Among the strands of this target's binding site sits an arginine, a fixed positive charge with greasy leucines as its neighbours in sequence. A binder that settles here must satisfy that charge and cover the nonpolar surface around it. The target is a cation transporter from Gammaproteobacteria, or perhaps one domain of it, and the binder is a nanobody, a single antibody domain that makes most of its contacts through three loops, CDR1 to CDR3.

Target sequence: MNKEPSSPCACSGGNGQQTACASEQASTETTVFHVSNMDCRNEEALVRRTLEGMPGVERLLFDLPQRLLTISHREVSADALEQALNSVGMKAQAFRD
Starting nanobody: QVQLQESGGGVVGPGGSLRLACAFSGRTLLIAAIAWFRQTPGEERDFVAAINWFFGDISYGDFVEGRFTITRDNAKNTVNLQMNFLKPEDTADYYCAARLVQRPRGEYDYWGQGTQVTVSS

Structure prediction before any mutation:
């Protein structure tokens, strides 16, 4: 069974040559937050409600046992997402390189 | 930081199958995507397949034509490439690579050492 990816595989290498590409568009990013006070379904619901109202937030993945939130986003920065989470009382810190 | 190691390469006849594995370790929460590339001597690397680590989105290079399947195993921190119906043209060194979170499309920062796949006619 052949599957077509949801995103085109077209990328630039460091020198402009065709190179490996991610399945995402160039502006799409993935950010992982540790949210230390996200303990239960109530906090998850608050976070989901807050972020789903923001343009550019595409997908959310929650790991409550580890207090992790993974966000697929475009046209909104990780800093803006962090600020939105903090504004509703979540203690969020992004994992950064 | 992030360490990658390929395995599963070898020699096979045309129409045969091989299963490559890419094991990764280190700061794995920083990994947004894992991809496979291949390279023959004197040529640029060709994109084979990629998988978004968290969300599971998959893409393949055009030459794959449905013959290869990329999968992930979150519990073992591995990504596998099942290669079926192999052709002599598939002979190459196969590399896995990792793209980190918040990196632009197509930028892969960490690379394995490669595993050779040879399809003898």
């Amino acid at each position: 069974m052949n599957k077509e990816p949801s995103s085109p595989c077209a990328c630039s290498g460091g020198n402009g040559q065709q190179t490996a590409c991610a399945s995402e568009q160039a502006s799409t990013e993935t950010t992982v937050f540790h949210v230390s006070n996200m303990d239960c379904r109530n906090e998850e619901a608050l976070v989901r409600r807050t972020l789903e109202g923001m343009p550019g937030v595409e997908r959310l993945l929650f790991d409550l046992p580890q207090r992790l939130l993974t966000i697929s986003h475009r046209e909104v920065s990780a800093d803006a997402l962090e600020q939105a989470l903090n504004s509703v009382g979540m203690k969020a810190q992004a994992f950064r390189d | 930081q992030v360490q990658l190691q390929e395995s599963g390469g070898g020699v096979v006849g045309p129409g045969g199958s091989l299963r490559l594995a890419c094991a990764f370790s280190g700061r794995t929460l920083l990994i947004a995507a894992i991809a496979w590339f291949r390279q023959t001597p004197g040529e640029e690397r060709d994109f084979v397949a990629a998988i978004n680590w968290f969300f599971g989105d998959i893409s393949y290079g055009d030459f794959v034509e449905g013959r290869f399947t990329i999968t992930r195993d979150n519990a073992k921190n591995t990504v596998n490439l099942q290669m079926n119906f192999l052709k002599p043209e598939d002979t190459a060194d196969y590399y896995c690579a990792a793209r980190l979170v918040q990196r632009p499309r197509g930028e892969y920062d960490y690379w394995g050492q490669g595993t050779q796949v040879t399809v003898s006619s």

Residues are numbered sequentially along each chain, not by an antibody scheme. All structures and outcomes here were computed by a structure prediction model, not measured, and real binding may differ.

The arginine is target R59. In the starting model, binder D57 in CDR2 formed a salt bridge with it, while F55 lay over R59, L61, T70, I71 and S72. Binder F54 covered T30, V32, L61 and T70. At the target's C-terminal end, CDR1 residues L29 and L30 rested on F95, with L30 also reaching R96. From CDR3, L100 met D97, V101 met T30, R105 met A26, and Q102 paired with T30, backbone to backbone.

## Mutant 1: S59N + L100I

S59N lay in CDR2 and L100I in CDR3. The pair was predicted to be harmless, level with the starting design, which remained the best design so far. S59 had only grazed target C21 and A22, whereas L100 rested on D97. The mutant's own contacts could not be placed reliably. Both swaps were mild, serine to another polar residue and leucine to another nonpolar one of equal size, which may be why little changed.

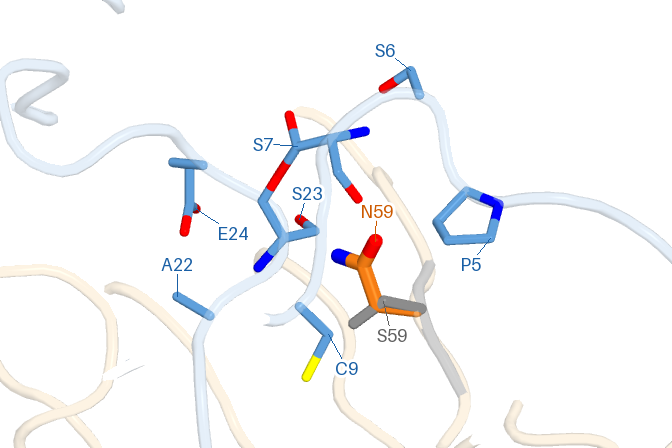
S59N laid onto the earlier design's pose, near target P5, S6, S7, C9, A22, S23 and E24, with the old side chain gray, the new one orange and the target's residues blue. Throughout, dashed lines are the polar contacts of just the one model drawn; the text goes by what most predictions agree on, which may be fewer bonds.

## Mutant 2: F54L + R105E

This mutant changed F54 in CDR2 and R105 in CDR3. It came out behind in the prediction, so the best design so far was kept. F54 had covered target T30, V32, L61 and T70, and R105 had lain against A26. No dependable contacts were available for the replacements. Leucine is still nonpolar and glutamate reverses a charge, but the contacts did not show which mutation did the harm.

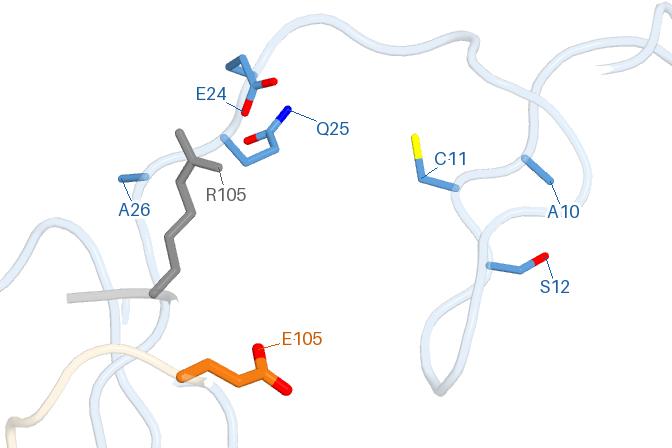
R105E in close-up, with target A10, C11, S12, E24, Q25 and A26.

## Mutant 3: F54P + R105A

The same two binder positions changed again, this time to proline and alanine. The mutant was predicted to be harmless, about equal to the best design so far, which stayed in place. The contacts at stake were those of F54 with target T30, V32, L61 and T70, and of R105 with A26. What replaced them was uncertain in the model. Since alanine has neither charge nor length, the arginine at 105 was perhaps not essential. Why proline was tolerated at 54 was not explained by the contacts.

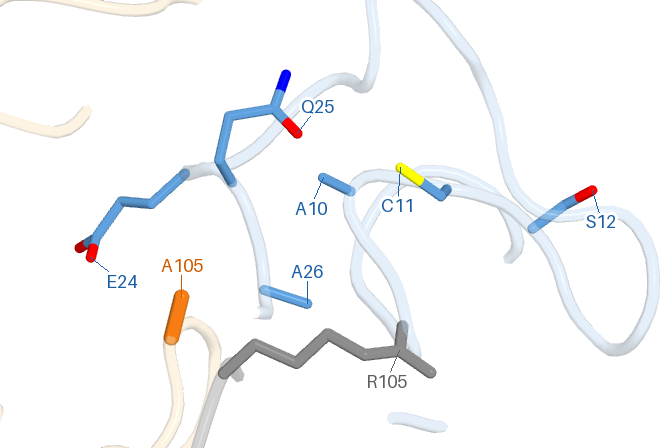
R105A in close-up, with target A10, C11, S12, E24, Q25 and A26.

## Mutant 4: F55N + D57N

Both mutations fell in CDR2, at the residues facing target R59. They were predicted to impair binding, and the best design so far was unchanged. F55 had spread over R59, L61, T70, I71 and S72, and D57 had held R59 through a salt bridge. The model gave no firm position for either asparagine. A likely reason is lost complementarity: asparagine is polar where F55 was greasy, and uncharged where D57 was negative. The shares of the two mutations cannot be separated.

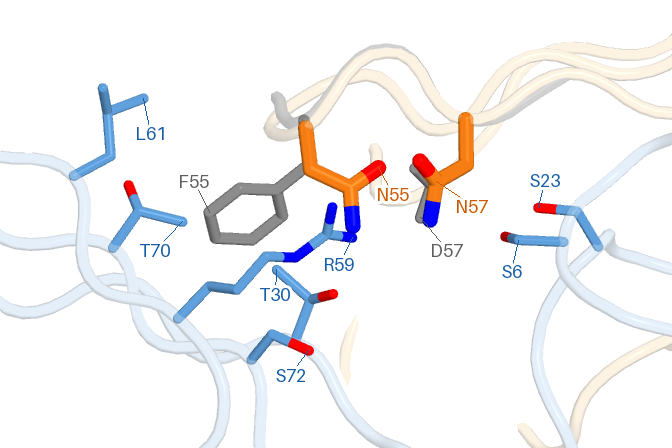
F55N and D57N laid onto the earlier design's pose, with target S6, S23, T30, R59, L61, T70 and S72.

## Mutant 5: I58Y + Y108F

I58Y added a ring in CDR2, and Y108F removed a hydroxyl in CDR3. Binding was predicted to hold steady, and the best design so far was retained. Neither original residue had a lasting contact with the target, and neither replacement gained one, although the modelled pose shifted. With so little contact at either position, a neutral result is unsurprising.

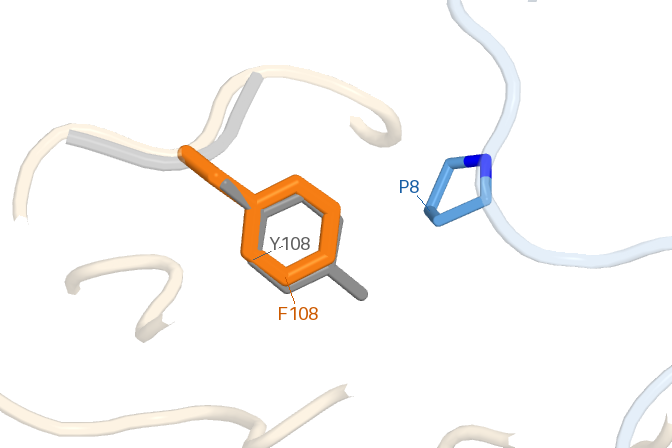
Y108F, with the old binder laid onto the new pose, near target P8.

## Mutant 6: F54N + R99V

F54N placed a small polar residue in CDR2, and R99V took a positive charge out of CDR3. The mutant was predicted to be harmful and was not carried forward. F54 had packed against target T30, V32, L61 and T70, while R99 had only skimmed E24. The new contacts were unresolved. Asparagine's polarity probably suits the nonpolar V32 and L61 poorly, though R99V may also have contributed.

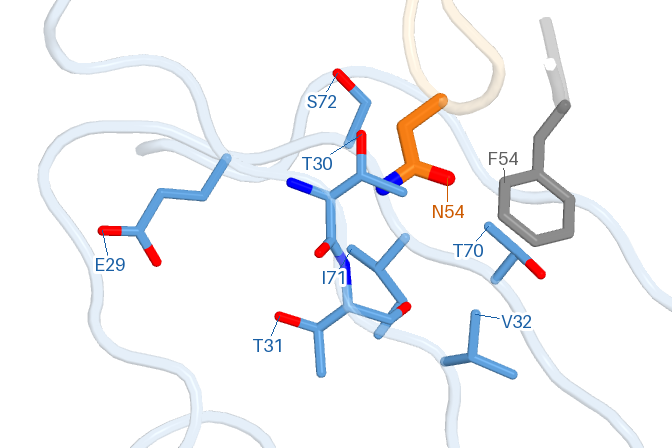
F54N laid onto the earlier design's pose, with target E29, T30, T31, V32, T70, I71 and S72.

## Mutant 7: A32G + R103Q

A32G trimmed CDR1 and R103Q neutralised a charge in CDR3. The mutant fell behind in the prediction, leaving the best design so far as it was. A32 had lightly met target T30, and R103 had come close to D97. Neither replacement had a reliable modelled position. Glycine gives up alanine's small nonpolar side chain and may have cost some contact, but such light touches do not fully explain the drop.

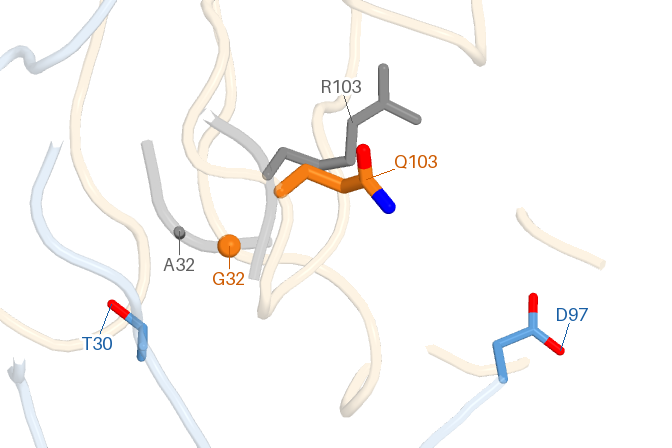
R103Q and A32G in close-up, with target T30 and D97.

## Mutant 8: F54L + V101L

F54L returned in CDR2, now beside V101L in CDR3. The combination was predicted to impair binding, and the best design so far stood. F54 had covered target T30, V32, L61 and T70, and V101 had rested on T30. The model left the new contacts unsettled. Leucine at 54 had now appeared in two weaker mutants with different partners, which suggests that nonpolar character alone is not enough there.

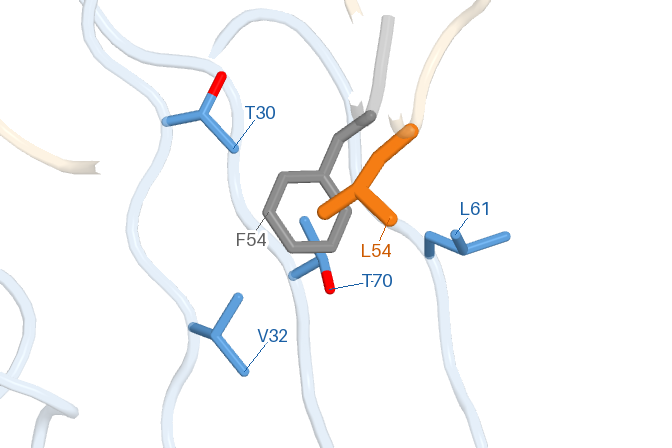
F54L in close-up, with target T30, V32, L61 and T70.

## Mutant 9: N52T + R105Y

N52T changed CDR2, and R105Y put an aromatic residue in CDR3. The mutant was expected to bind less well, and it was set aside. N52 had lightly touched target E24 and T30, and R105 had lain on A26. Neither new side chain could be placed with confidence. Because R105A had been harmless in another pair, losing the arginine's charge is an unlikely sole cause; N52T or the bulk of tyrosine may matter more.

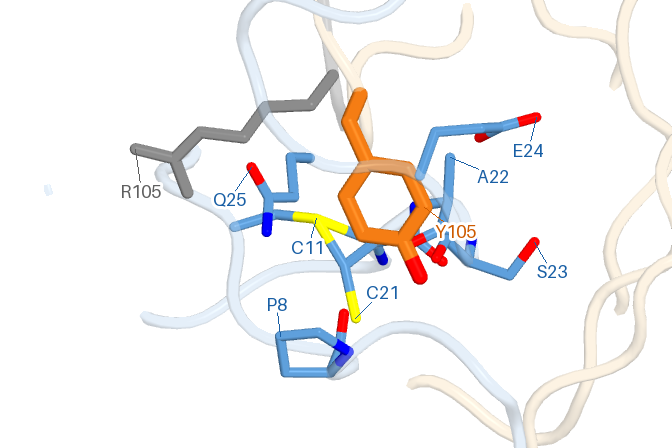
R105Y laid onto the earlier design's pose, with target P8, C11, C21, A22, S23, E24 and Q25.

## Mutant 10: S59V + Y108L

S59V made a CDR2 position nonpolar, and Y108L replaced a CDR3 ring with a smaller greasy chain. The two were predicted to be harmless together, and the best design so far remained. S59 had grazed target C21 and A22; V59 grazed P8 and Q25 instead. Position 108 lacked a steady contact before and after. The pose shifted, with binder R27 hydrogen bonding to the backbone of R96 and R105 resting on S23. These small exchanges may simply have balanced out.

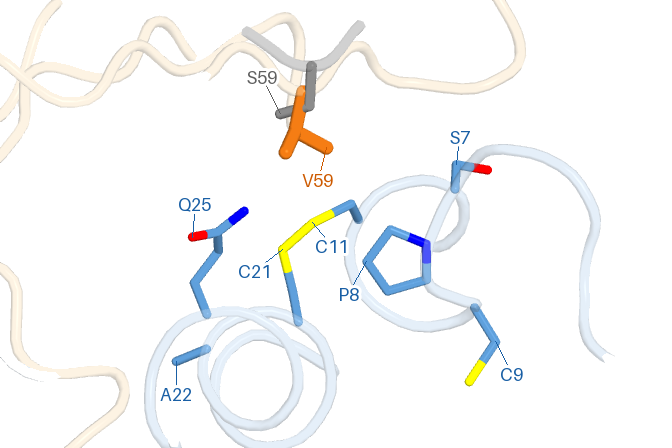
S59V in close-up, with target S7, P8, C9, C11, C21, A22 and Q25.

## Mutant 11: F54Y + R105E

F54Y kept the CDR2 ring and added a hydroxyl, while R105E reversed a CDR3 charge. The mutant came out ahead in the prediction and became the best design so far. Y54 still covered target V32, L61 and T70 but lost T30. E105 left A26 and sat near E4, a like charge that should not help by itself. The pose also shifted. R105E had earlier lost alongside F54L, so with this partner tyrosine was favored over leucine, perhaps because it keeps an aromatic ring.

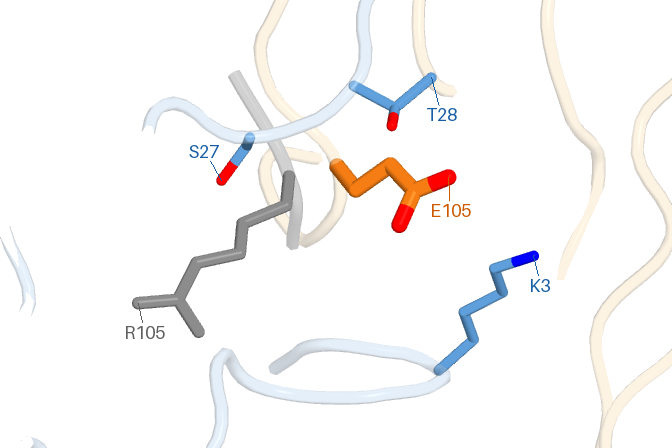
R105E, with the old binder laid onto the new pose, near target K3, S27 and T28.

## Mutant 12: P104G + E105L

Two neighbouring CDR3 residues changed, proline to glycine and the new glutamate to leucine. The mutant was predicted to impair binding, so the F54Y + R105E design went forward. P104 had brushed target S27, and G104 had no steady contact. L105 escaped the like charge of E4 and packed against Q25 and S27 as the pose moved. That gain did not rescue the mutant, possibly because leucine finds little nonpolar surface beside those polar residues.

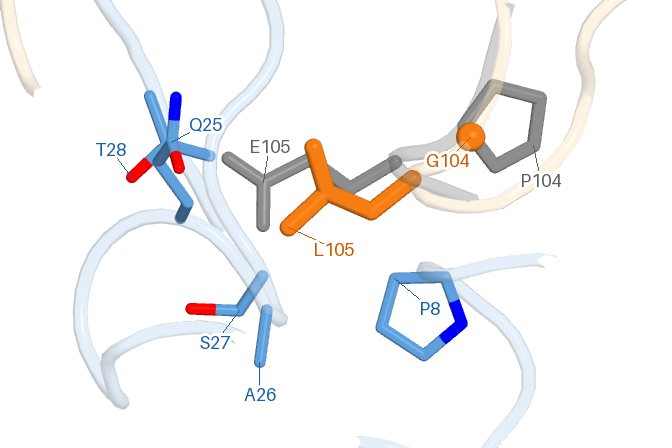
E105L and P104G, with the old binder laid onto the new pose, near target P8, Q25, A26, S27 and T28.

## Mutant 13: P104L + Y108T

P104L and Y108T both changed CDR3. The mutant was predicted to be strongly harmful, far behind the best design so far, which was kept. P104 had skimmed target S27 and Y108 had skimmed N2; the new contacts were not reliably modelled. Threonine is much smaller than the phenylalanine and leucine tolerated earlier at 108, so lost bulk may have contributed. Such light contacts cannot explain so large a fall, and P104L may share the blame.

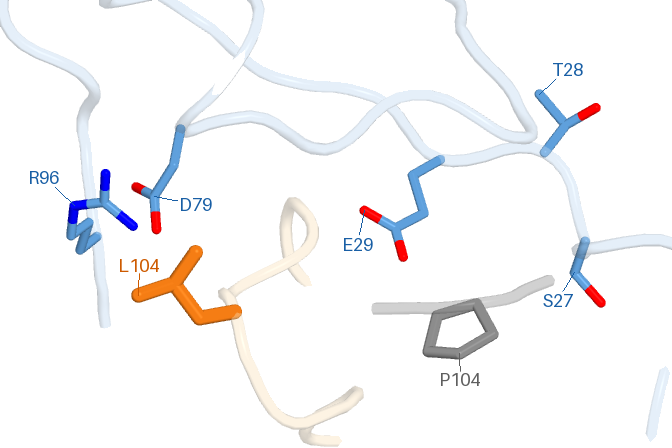
P104L laid onto the earlier design's pose, with target S27, T28, E29, D79 and R96.

## Mutant 14: N52D + E107Y

N52D brought a negative charge into CDR2, and E107Y removed one from CDR3. Together they were predicted to improve binding, and the mutant became the best design so far. N52 had no steady contact in the previous pose, while D52 lightly touched target T30. Position 107 stayed clear of steady contact throughout. The pose shifted and binder Q102 now packed against R96. These modest changes leave the gain largely unexplained, and neither mutation can claim it.

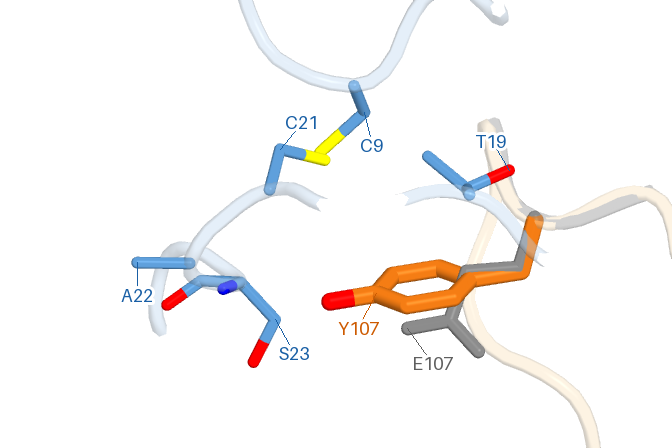
E107Y, with the old binder laid onto the new pose, near target C9, T19, C21, A22 and S23.

## Mutant 15: L30I + F55I

L30I altered CDR1 and F55I altered CDR2, both to isoleucine. The pair was predicted to be badly harmful, and the best design so far was left untouched. L30 had packed on target F95, R96 and D97, and F55 on R59, L61, T70, I71 and S72. No trustworthy contacts were modelled for the isoleucines. F55I stays nonpolar but loses the ring, which may cost coverage of that broad patch; how much L30I added is unknown.

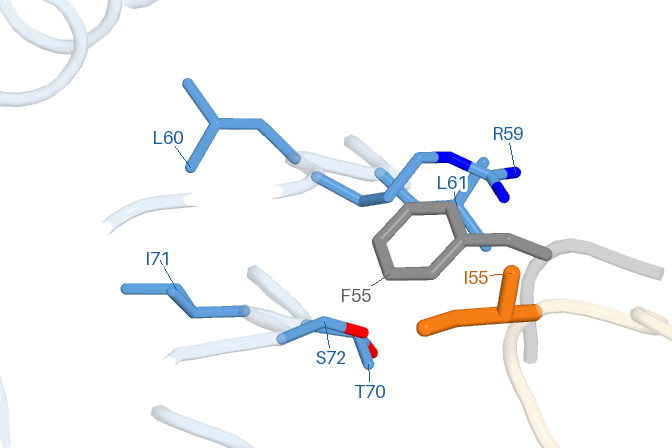
F55I in close-up, with target R59, L60, L61, T70, I71 and S72.

## Mutant 16: R99N + D109S

R99N and D109S each replaced a charged CDR3 residue with a neutral polar one. The mutant was predicted to be helpful and became the best design so far. R99 had lightly touched target T28 and T30, a contact N99 did not keep, and position 109 had no steady contact in either form. The pose shifted again. The direct contacts do not account for the gain, though they suggest that R99 was not an important anchor.

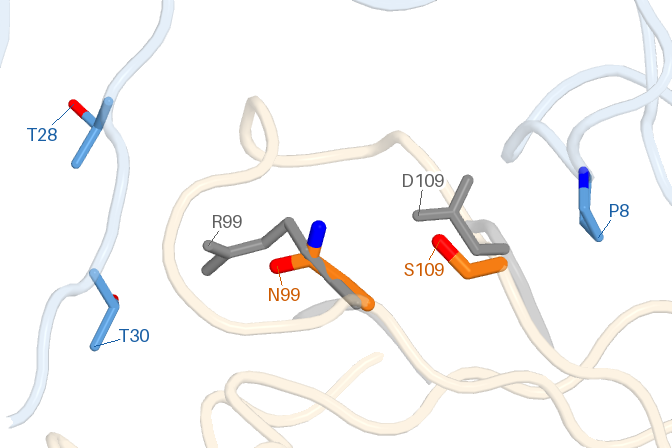
R99N and D109S in close-up, with target P8, T28 and T30.

## Mutant 17: R103Q + Y107E

R103Q removed a CDR3 charge, and Y107E restored the glutamate originally found at 107. The mutant moved ahead in the prediction and replaced the best design so far. Q103 kept the same light touches to target T28 and E29 that R103 had made, and 107 again had no steady contact. Glutamine, being polar, may suit those neighbours well enough, but the contacts do not explain the improvement. R103Q had lost when paired with A32G, so its effect may depend on its partner or on the pose.

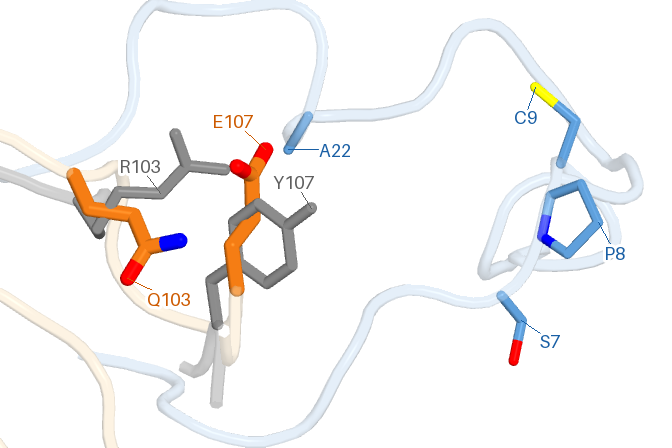
Y107E and R103Q in close-up, with target S7, P8, C9 and A22.

## The best design overall

This last mutant was the overall best, predicted to be far better than the starting nanobody. It carried N52D, F54Y, R99N, R103Q, R105E and D109S.

Final nanobody: QVQLQESGGGVVGPGGSLRLACAFSGRTLLIAAIAWFRQTPGEERDFVAAIDWYFGDISYGDFVEGRFTITRDNAKNTVNLQMNFLKPEDTADYYCAANLVQQPEGEYSYWGQGTQVTVSS

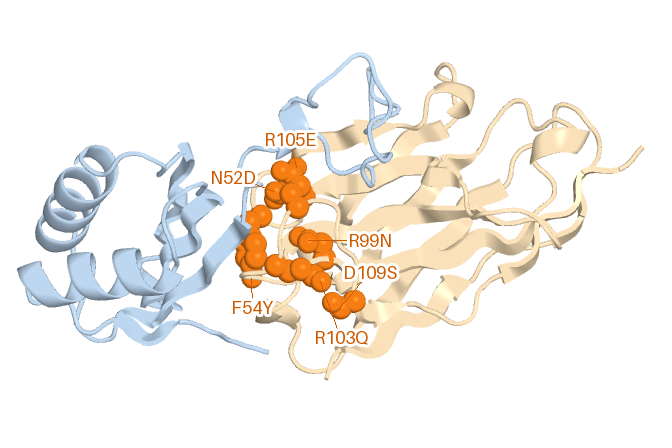
The whole final complex, target pale blue and binder pale orange, with the side chains that differ from the start shown as orange spheres.

## What this target wants from a binder

The predictions favored a binder that answers the charge of R59 and covers the strand surface beside it. In the final model, D57 kept its salt bridge to R59, F55 covered R59, L61, T70, I71 and S72, and Y54 lay on V32, L61 and T70. Position 55 seems to call for a large aromatic residue, since asparagine and isoleucine both appeared in losing pairs. At 54, tyrosine was favored, while leucine and asparagine are best avoided; proline's neutral result keeps that rule tentative. An acid at 57 makes sense opposite arginine, though D57N was tested only together with F55N.

The target's C-terminal end wants nonpolar CDR1 side chains. L29 and L30 rested on F95, and L30 also reached R96 and D97. Isoleucine at 30 is a risk, though it was never tested apart from F55I.

The N-terminal stretch offers a second positive charge. In the final model, E105 formed a salt bridge with K3, and D52 also lay against K3. Acids were therefore reasonable choices at both positions, although each arrived with a partner. Leucine and tyrosine at 105 appeared only in weaker mutants. Y108 hydrogen bonded to the backbone of K3, so a small residue such as threonine looks unwise there, even though phenylalanine and leucine were tolerated in the starting design.

In CDR3, Q102 was never changed and is worth keeping: it paired with T30 through the backbone and also hydrogen bonded to R96. P104 is better left alone, since both mutants that altered it lost. Arginines at 99 and 103 appeared dispensable in the later designs, which suggests that charge pays here only where it meets a clear partner.